The starting design was a 91-residue helical minibinder, modelled with its second and third helices lying against a mostly helical bacteriophage protein from Burkholderia.

Target: MSKFRLPNEVTMIAMCAADQFAQLEALFDAVRSHLPEGSYERSLVDMGQGVASRYSAEMRRTAMPEVRHV

Starting design: MEEKEEELEEEFFEALDELKPLTKDPKLFEKRKKFAHEMFELLKKLLERLEEKGDEESEEIKEIIQDFLPGIVEKIKAFLKELKKKKKKKK

Predicted structure:
């Protein structure tokens, strides 16, 4: 029973993906702080940050063993 | 080391594609790959805009992105390395 809490490979892969999209969200947040409000580039980064956050949550939701969306 | 973003993108997807045979859920893999592709497209669009501006502020932001991206690539490579260790033990 050394793996009574070990998630399957699908869960591990999904959690890795969630982490990476969270890293991208952090990147966009850092870049955003250097862009002037109202600039086109800041709007693009804002959109990217939101998309990265949504993708991270989606991957994390997929990693949950009890609830899976097909 | 100036054209690194395209090299980093290629390294990322090379590592991601190595995960494909390890993923038992092809819908999960395709969704992750689609999301990653969309993220890199956004980053490329941003870098193009910054290149067009070419001012000092834009160069600083490019540097931030360039300093950050290798860590993202290294993380997926490290994860792949861990999975390959388990795959060697396979079964």

The binder's second helix covered a largely hydrophobic target surface including Phe21, Leu24, Phe28 and Val51, while its third ran from target His34 to Met12. All structures and binding effects here were computed, and none was measured.

## Mutant 1

Leu83Ala shortened a third-helix residue that rested on target Ile13. The mutant was predicted to bind more weakly. Ala83 made no lasting contact, and binder Lys86 lost target Met12, so alanine was probably too small to support this end of the interface.

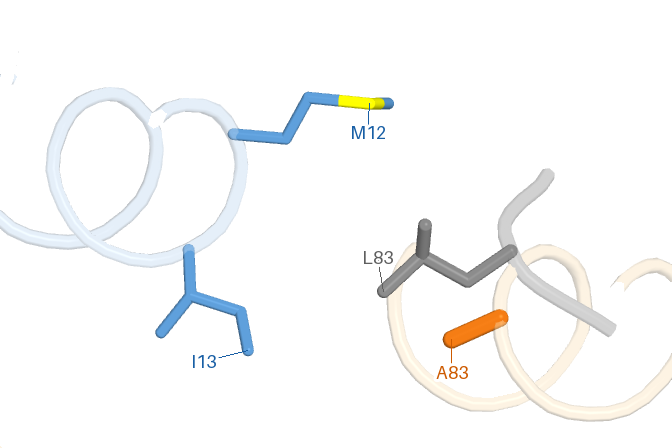
Leu83Ala beside target Met12 and Ile13, with the old side chain gray, the new one orange and target residues blue. Only one of the repeated predictions is pictured each time, with dashes for its possible hydrogen bonds; the text counts only contacts that most of the models share.

## Mutant 2

Glu38Lys reversed the charge of a second-helix residue that hydrogen-bonded to target Tyr55. It was predicted to be strongly deleterious, and no reliable binding arrangement emerged. Lysine cannot accept a hydrogen bond from the tyrosine hydroxyl, which may explain part of the loss.

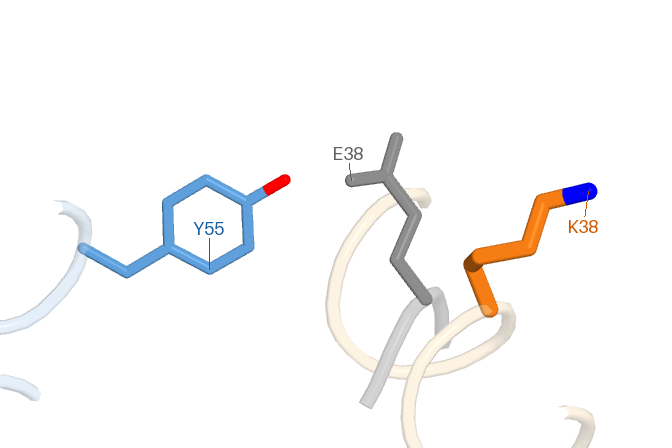
Glu38Lys laid onto the parent's pose, with target Tyr55.

## Mutant 3

Phe12Met, Lys27Tyr and Leu83Phe came together. First-helix Phe12 grazed target Gln20, Lys27 had no regular partner, and Leu83 touched target Ile13. Predicted binding was far weaker. The complex could not be modelled with confidence, leaving the responsible mutation unknown.

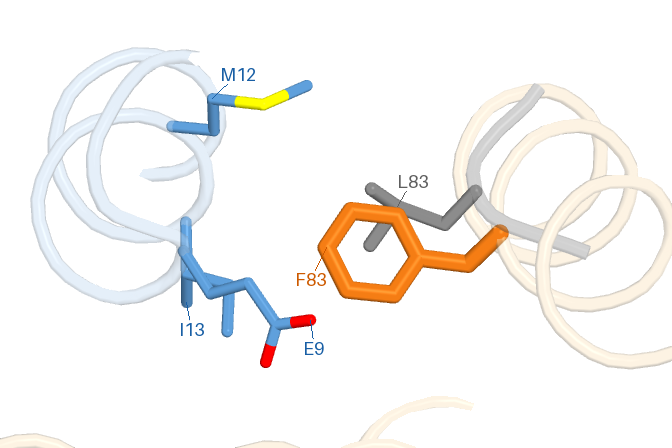
Leu83Phe with target Glu9, Met12 and Ile13.

## Mutant 4

Lys45Leu removed a charge from a second-helix residue lying against target Leu44. The change was predicted to be neutral, and the starting design remained the parent sequence. Leu45 kept the same contact, suggesting that lysine's hydrocarbon stem had already supplied enough packing.

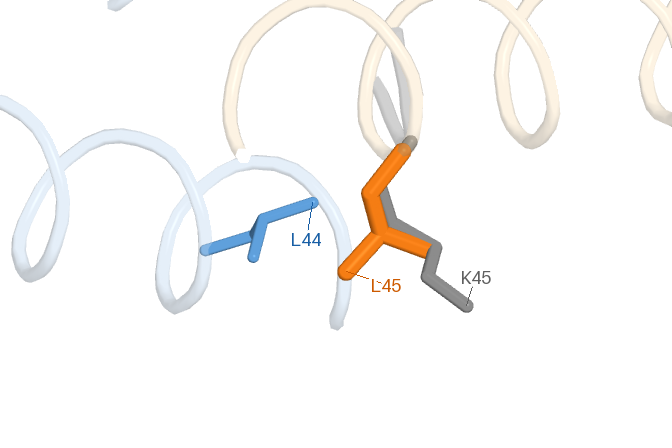
Lys45Leu with target Leu44.

## Mutant 5

Phe12Gln, Leu43Glu and Lys86Met altered a residue skimming target Gln20 and residues touching target Phe28 and Met12, respectively. The set was predicted to be highly deleterious and yielded no trustworthy complex. Placing a carboxylate against Phe28 was a plausible cost, though it was not tested alone.

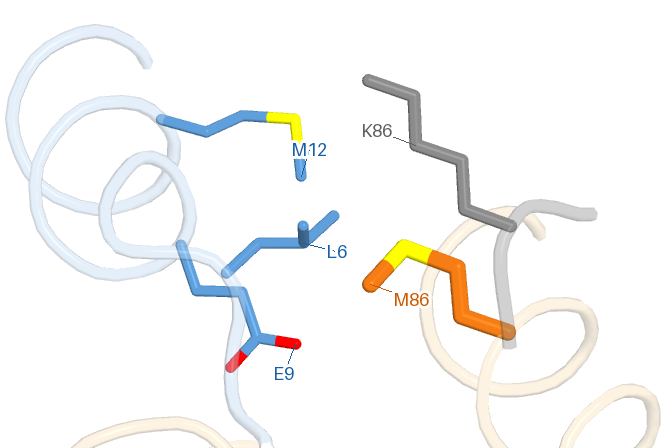
Lys86Met with target Leu6, Glu9 and Met12.

## Mutant 6

Leu28Phe, Ile64Leu and Gly71Gln were combined. On the target, Leu28 had touched Met59 and Thr62, Ile64 had met His34, and Gly71 had just reached Gln23. This mutant was predicted to bind much more weakly. Its placement was uncertain, so there were no dependable contacts to explain why.

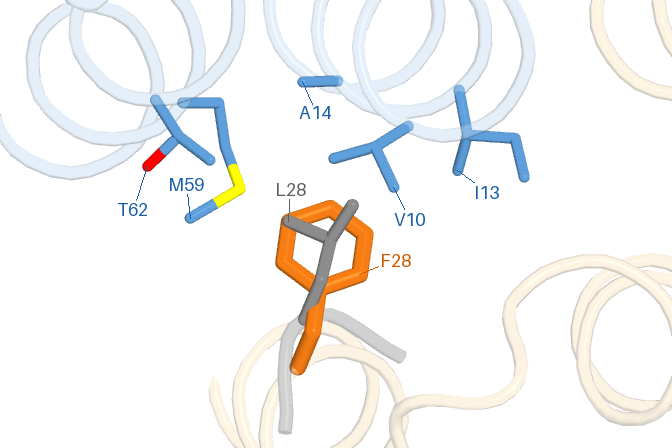
Leu28Phe with target Val10, Ile13, Ala14, Met59 and Thr62.

## Mutant 7

Met39Asn put a shorter, polar side chain in the middle of the second helix, where methionine lay among target Phe21, Leu24, Val51 and Ala52. It was predicted to bind more tightly and became the parent sequence.

Asn39 touched target Leu24 and Phe28 and hydrogen-bonded to the backbone of Gly48. Nearby, binder Leu42 gained target Met47, while Lys31 and Phe35 lost Met59. The hydrogen bond may have helped, or the more compact residue may have let the helix settle differently.

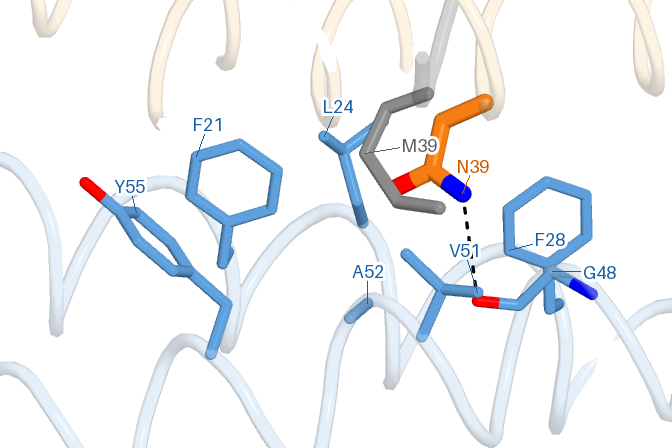
Met39Asn among target Phe21, Leu24, Phe28, Gly48, Val51, Ala52 and Tyr55.

## Mutant 8

Asp25His, Phe35Gln and Glu82Lys followed. Loop residue Asp25 and third-helix Glu82 had no persistent partners, whereas Phe35 lay against target Phe21, Val51 and Tyr55. The combination was predicted to be beneficial, and all three were carried forward.

His25 now met target Glu9 and Val10, and the backbone of binder Lys24 hydrogen-bonded to Glu9. Gln35 kept both aromatic partners and added a hydrogen bond to target Glu58, while Lys82 only brushed Met12. Removing an acid near Glu9 and supplying a donor for Glu58 could both have helped, but their contributions were not separated.

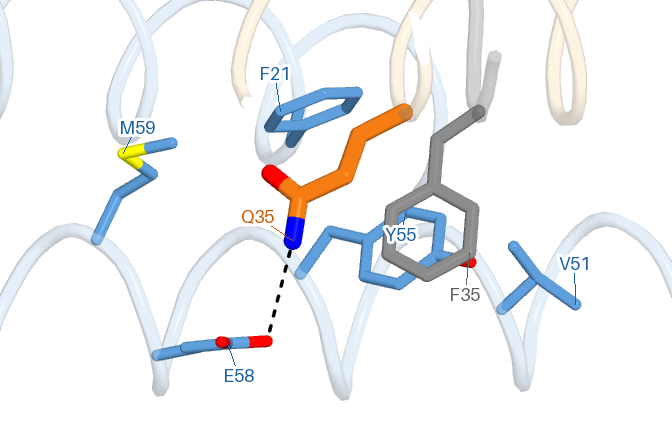
Phe35Gln with target Phe21, Val51, Tyr55, Glu58 and Met59.

## Mutant 9

Leu83Ile changed the branching of a residue that by now only grazed target Met12. Weaker binding was predicted. Ile83 touched Met12 just as lightly, but the backbone hydrogen bond from binder Ile72 to target Gln20 disappeared. Branching closer to the backbone may have shifted the third helix.

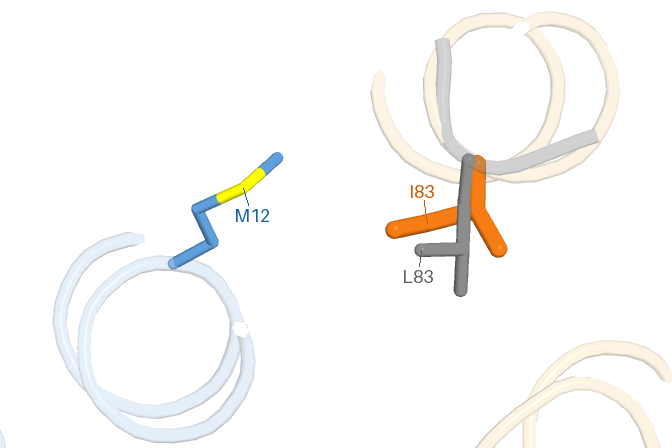
Leu83Ile with target Met12.

## Mutant 10

Asn39Leu, Leu42Ile and Ile72Met changed the center of the interface. Asn39 had touched target Leu24 and Ala52 and bonded to Gly48, and Leu42 had covered Met47, Gly48 and Val51. Ile72 had lain on target Gln23 and Leu24, with its backbone bonded to Gln20. The mutant was predicted to bind more tightly and became the new parent sequence.

Leu39 gave up the hydrogen bond but nestled among target Phe21, Leu24, Val51, Ala52 and Tyr55. Ile42 reached target Phe28 and Leu44, and Met72 added packing against Gln20. Together they probably filled this hydrophobic surface better, so a polar residue at 39 did not appear essential.

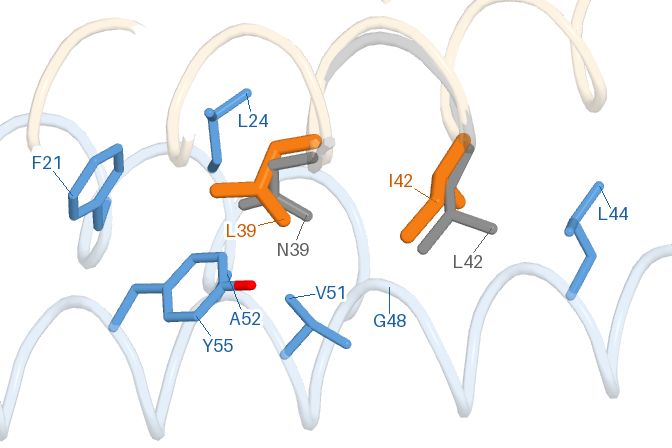
Asn39Leu and Leu42Ile with target Phe21, Leu24, Leu44, Gly48, Val51, Ala52 and Tyr55.

## Mutant 11

Lys45Asp reversed the charge beside target Leu44. Predicted binding was essentially unchanged, and the mutation was not kept. Asp45 still touched Leu44, although binder Arg49 lost its salt bridge to target Glu41. As with leucine earlier, the position seemed indifferent to charge.

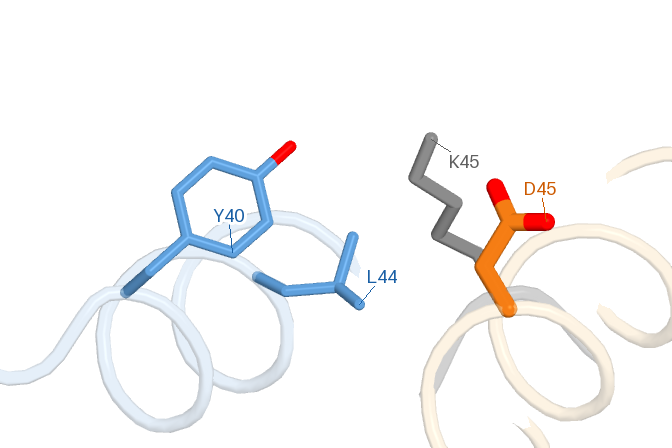
Lys45Asp with target Tyr40 and Leu44.

## Mutant 12

Leu28Met, Lys31Thr and Ile42Leu all fell in the second helix. Leu28 had touched target Val10, Ile13 and Met59, Lys31 had rested on Met59, and Ile42 had spanned Phe28, Leu44, Met47 and Gly48. The trio was predicted to be deleterious.

Met28 traded target Val10 for Ala14 and Thr62, and Thr31 kept Met59, but Leu42 lost Phe28 and held its other partners only loosely. The binder loop also lost its hydrogen bonds to target Glu9. Either loosening could have contributed.

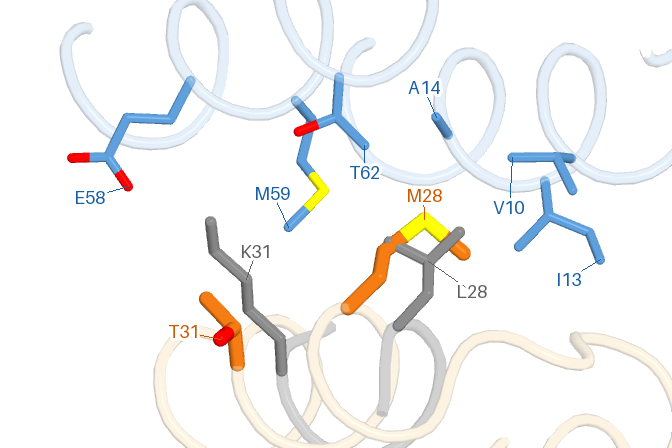
Leu28Met and Lys31Thr with target Val10, Ile13, Ala14, Glu58, Met59 and Thr62.

## Mutant 13

Leu22Tyr, Arg32Thr and Lys87His came next. Leu22 skimmed target Glu9, and Lys87 formed a salt bridge with it. Arg32 lay across target Cys16 and Ala17, hydrogen-bonding to Gln20 and the Ile13 backbone. The set was predicted to be neutral, leaving the parent sequence in place.

Tyr22 still skimmed Glu9, Thr32 retained only Ala17, and His87 had no stable partner. Binder Thr23 gained target Ile13 as the loop released Glu9. The contacts did not explain why these polar losses cost so little.

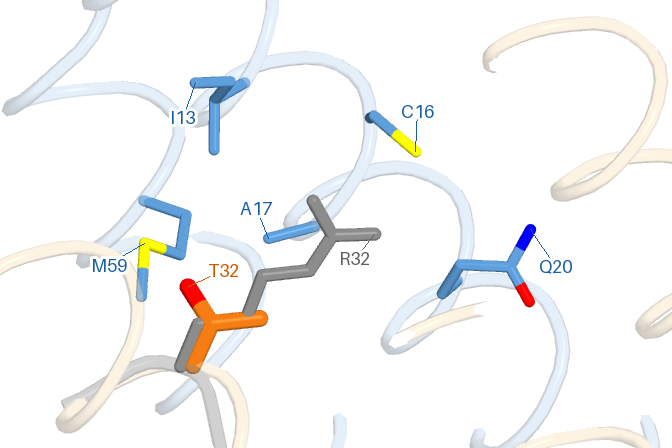
Arg32Thr with target Ile13, Cys16, Ala17, Gln20 and Met59.

## Mutant 14

Leu46Arg, Leu50Lys and Leu83Met replaced leucines that touched target Glu41 and Val45, grazed Leu35, and rested on Met12, respectively. Far weaker binding was predicted, with no convincing docked arrangement. Charges at 46 and 50 may have disrupted hydrophobic packing, although Met83 could also have contributed.

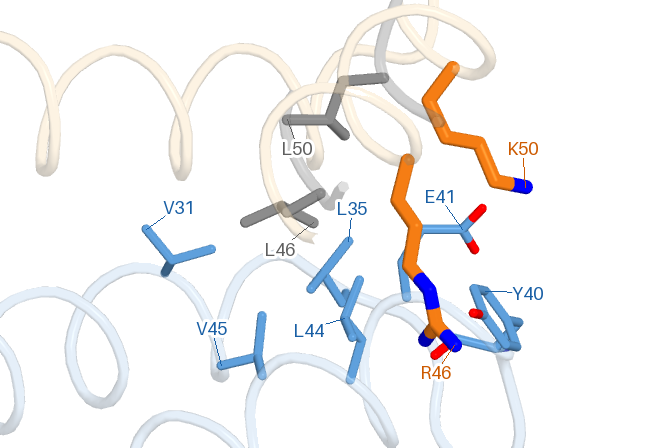
Leu46Arg and Leu50Lys laid onto the parent's pose, with target Val31, Leu35, Tyr40, Glu41, Leu44 and Val45.

## Mutant 15

Leu39Tyr, Leu50Met and Lys87Gln changed the residue in the pocket around target Phe21 and Val51, a light contact with Leu35, and the salt bridge to Glu9. The result was predicted to be strongly deleterious.

Tyr39 nevertheless added target Phe28 and hydrogen bonds to the backbone of Gly48, Val51 and Ala52. Met50 met target Glu41, Gln87 scarcely reached Glu9, and the loop's bonds to Glu9 vanished. Tyrosine may have been too bulky for the pocket, though it was not tested alone.

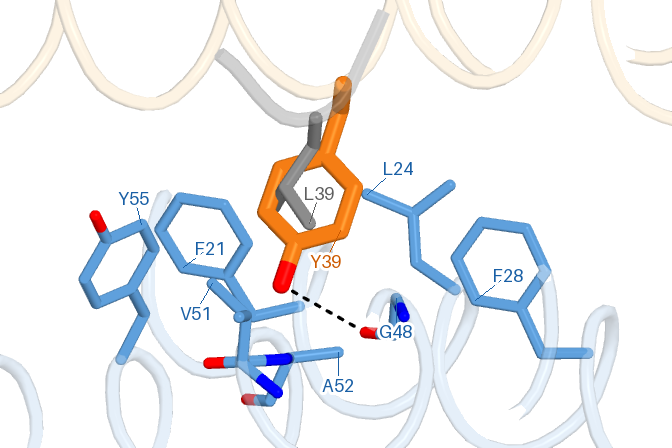
Leu39Tyr among target Phe21, Leu24, Phe28, Gly48, Val51, Ala52 and Tyr55.

## Mutant 16

Glu38Leu, Lys45Pro and Phe79Tyr were introduced together. Glu38 had hydrogen-bonded to target Tyr55, Lys45 had touched Leu44, and third-helix Phe79 had covered Met12, Ile13 and Cys16. The mutant was predicted to bind far more weakly.

Leu38 touched Tyr55 without the hydrogen bond, Pro45 stayed on Leu44, and Tyr79 bonded to the backbone of target Met12 and Ile13. Proline tends to distort helices, making it a likely suspect alongside the loss of Glu38.

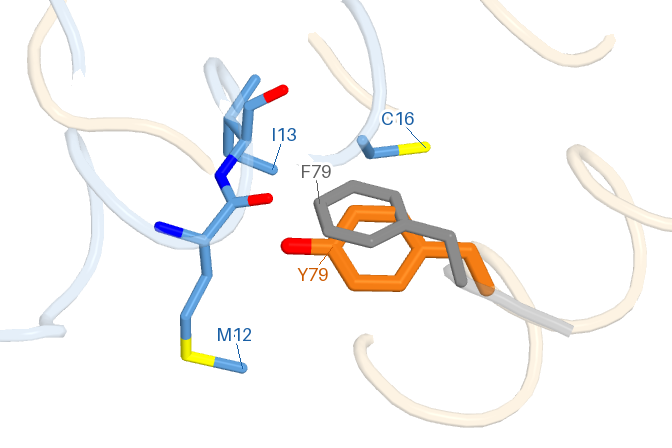
Phe79Tyr with target Met12, Ile13 and Cys16.

## The resulting design

The best design was mutant 10, which differed from the start by Asp25His, Phe35Gln, Met39Leu, Leu42Ile, Ile72Met and Glu82Lys. It was predicted to bind far more tightly, with a confidently modelled interface.

Final sequence: MEEKEEELEEEFFEALDELKPLTKHPKLFEKRKKQAHELFEILKKLLERLEEKGDEESEEIKEIIQDFLPGMVEKIKAFLKKLKKKKKKKK

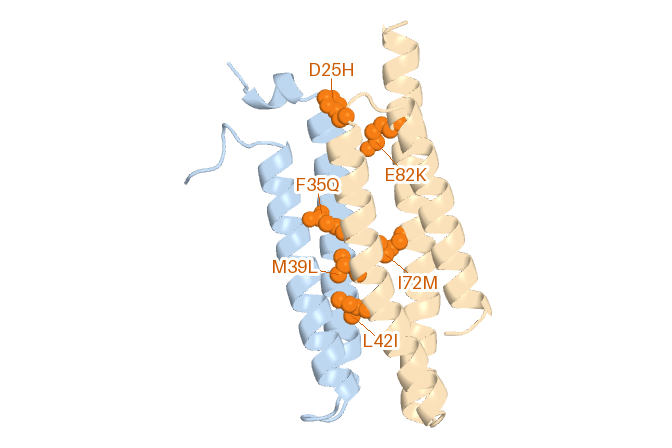
The whole final complex, with the target pale blue, the binder pale orange and side chains differing from the start as orange spheres.

The predictions favored a hydrophobic core of moderately sized side chains: binder Leu39 between target Phe21, Leu24 and Val51, Ile42 and Leu43 against Phe28, and Leu46 against Val45. Along the third helix, the best design placed Met72 on target Leu24 and Phe79 and Leu83 on Met12, with leucine preferred over alanine or isoleucine at 83.

Around that core, the predictions favored an acceptor at binder position 38 for target Tyr55 and, as part of a combination, Gln35 for target Glu58 and His25 beside Glu9. Position 45 tolerated a basic, acidic or aliphatic residue, and Arg32 and Lys87 could be replaced within a neutral set.

Lysine at 38 was the clearest thing to avoid. On the weaker evidence of combined mutations, the predictions also disfavored charges at 43, 46 and 50, tyrosine at 39 and proline within the second helix.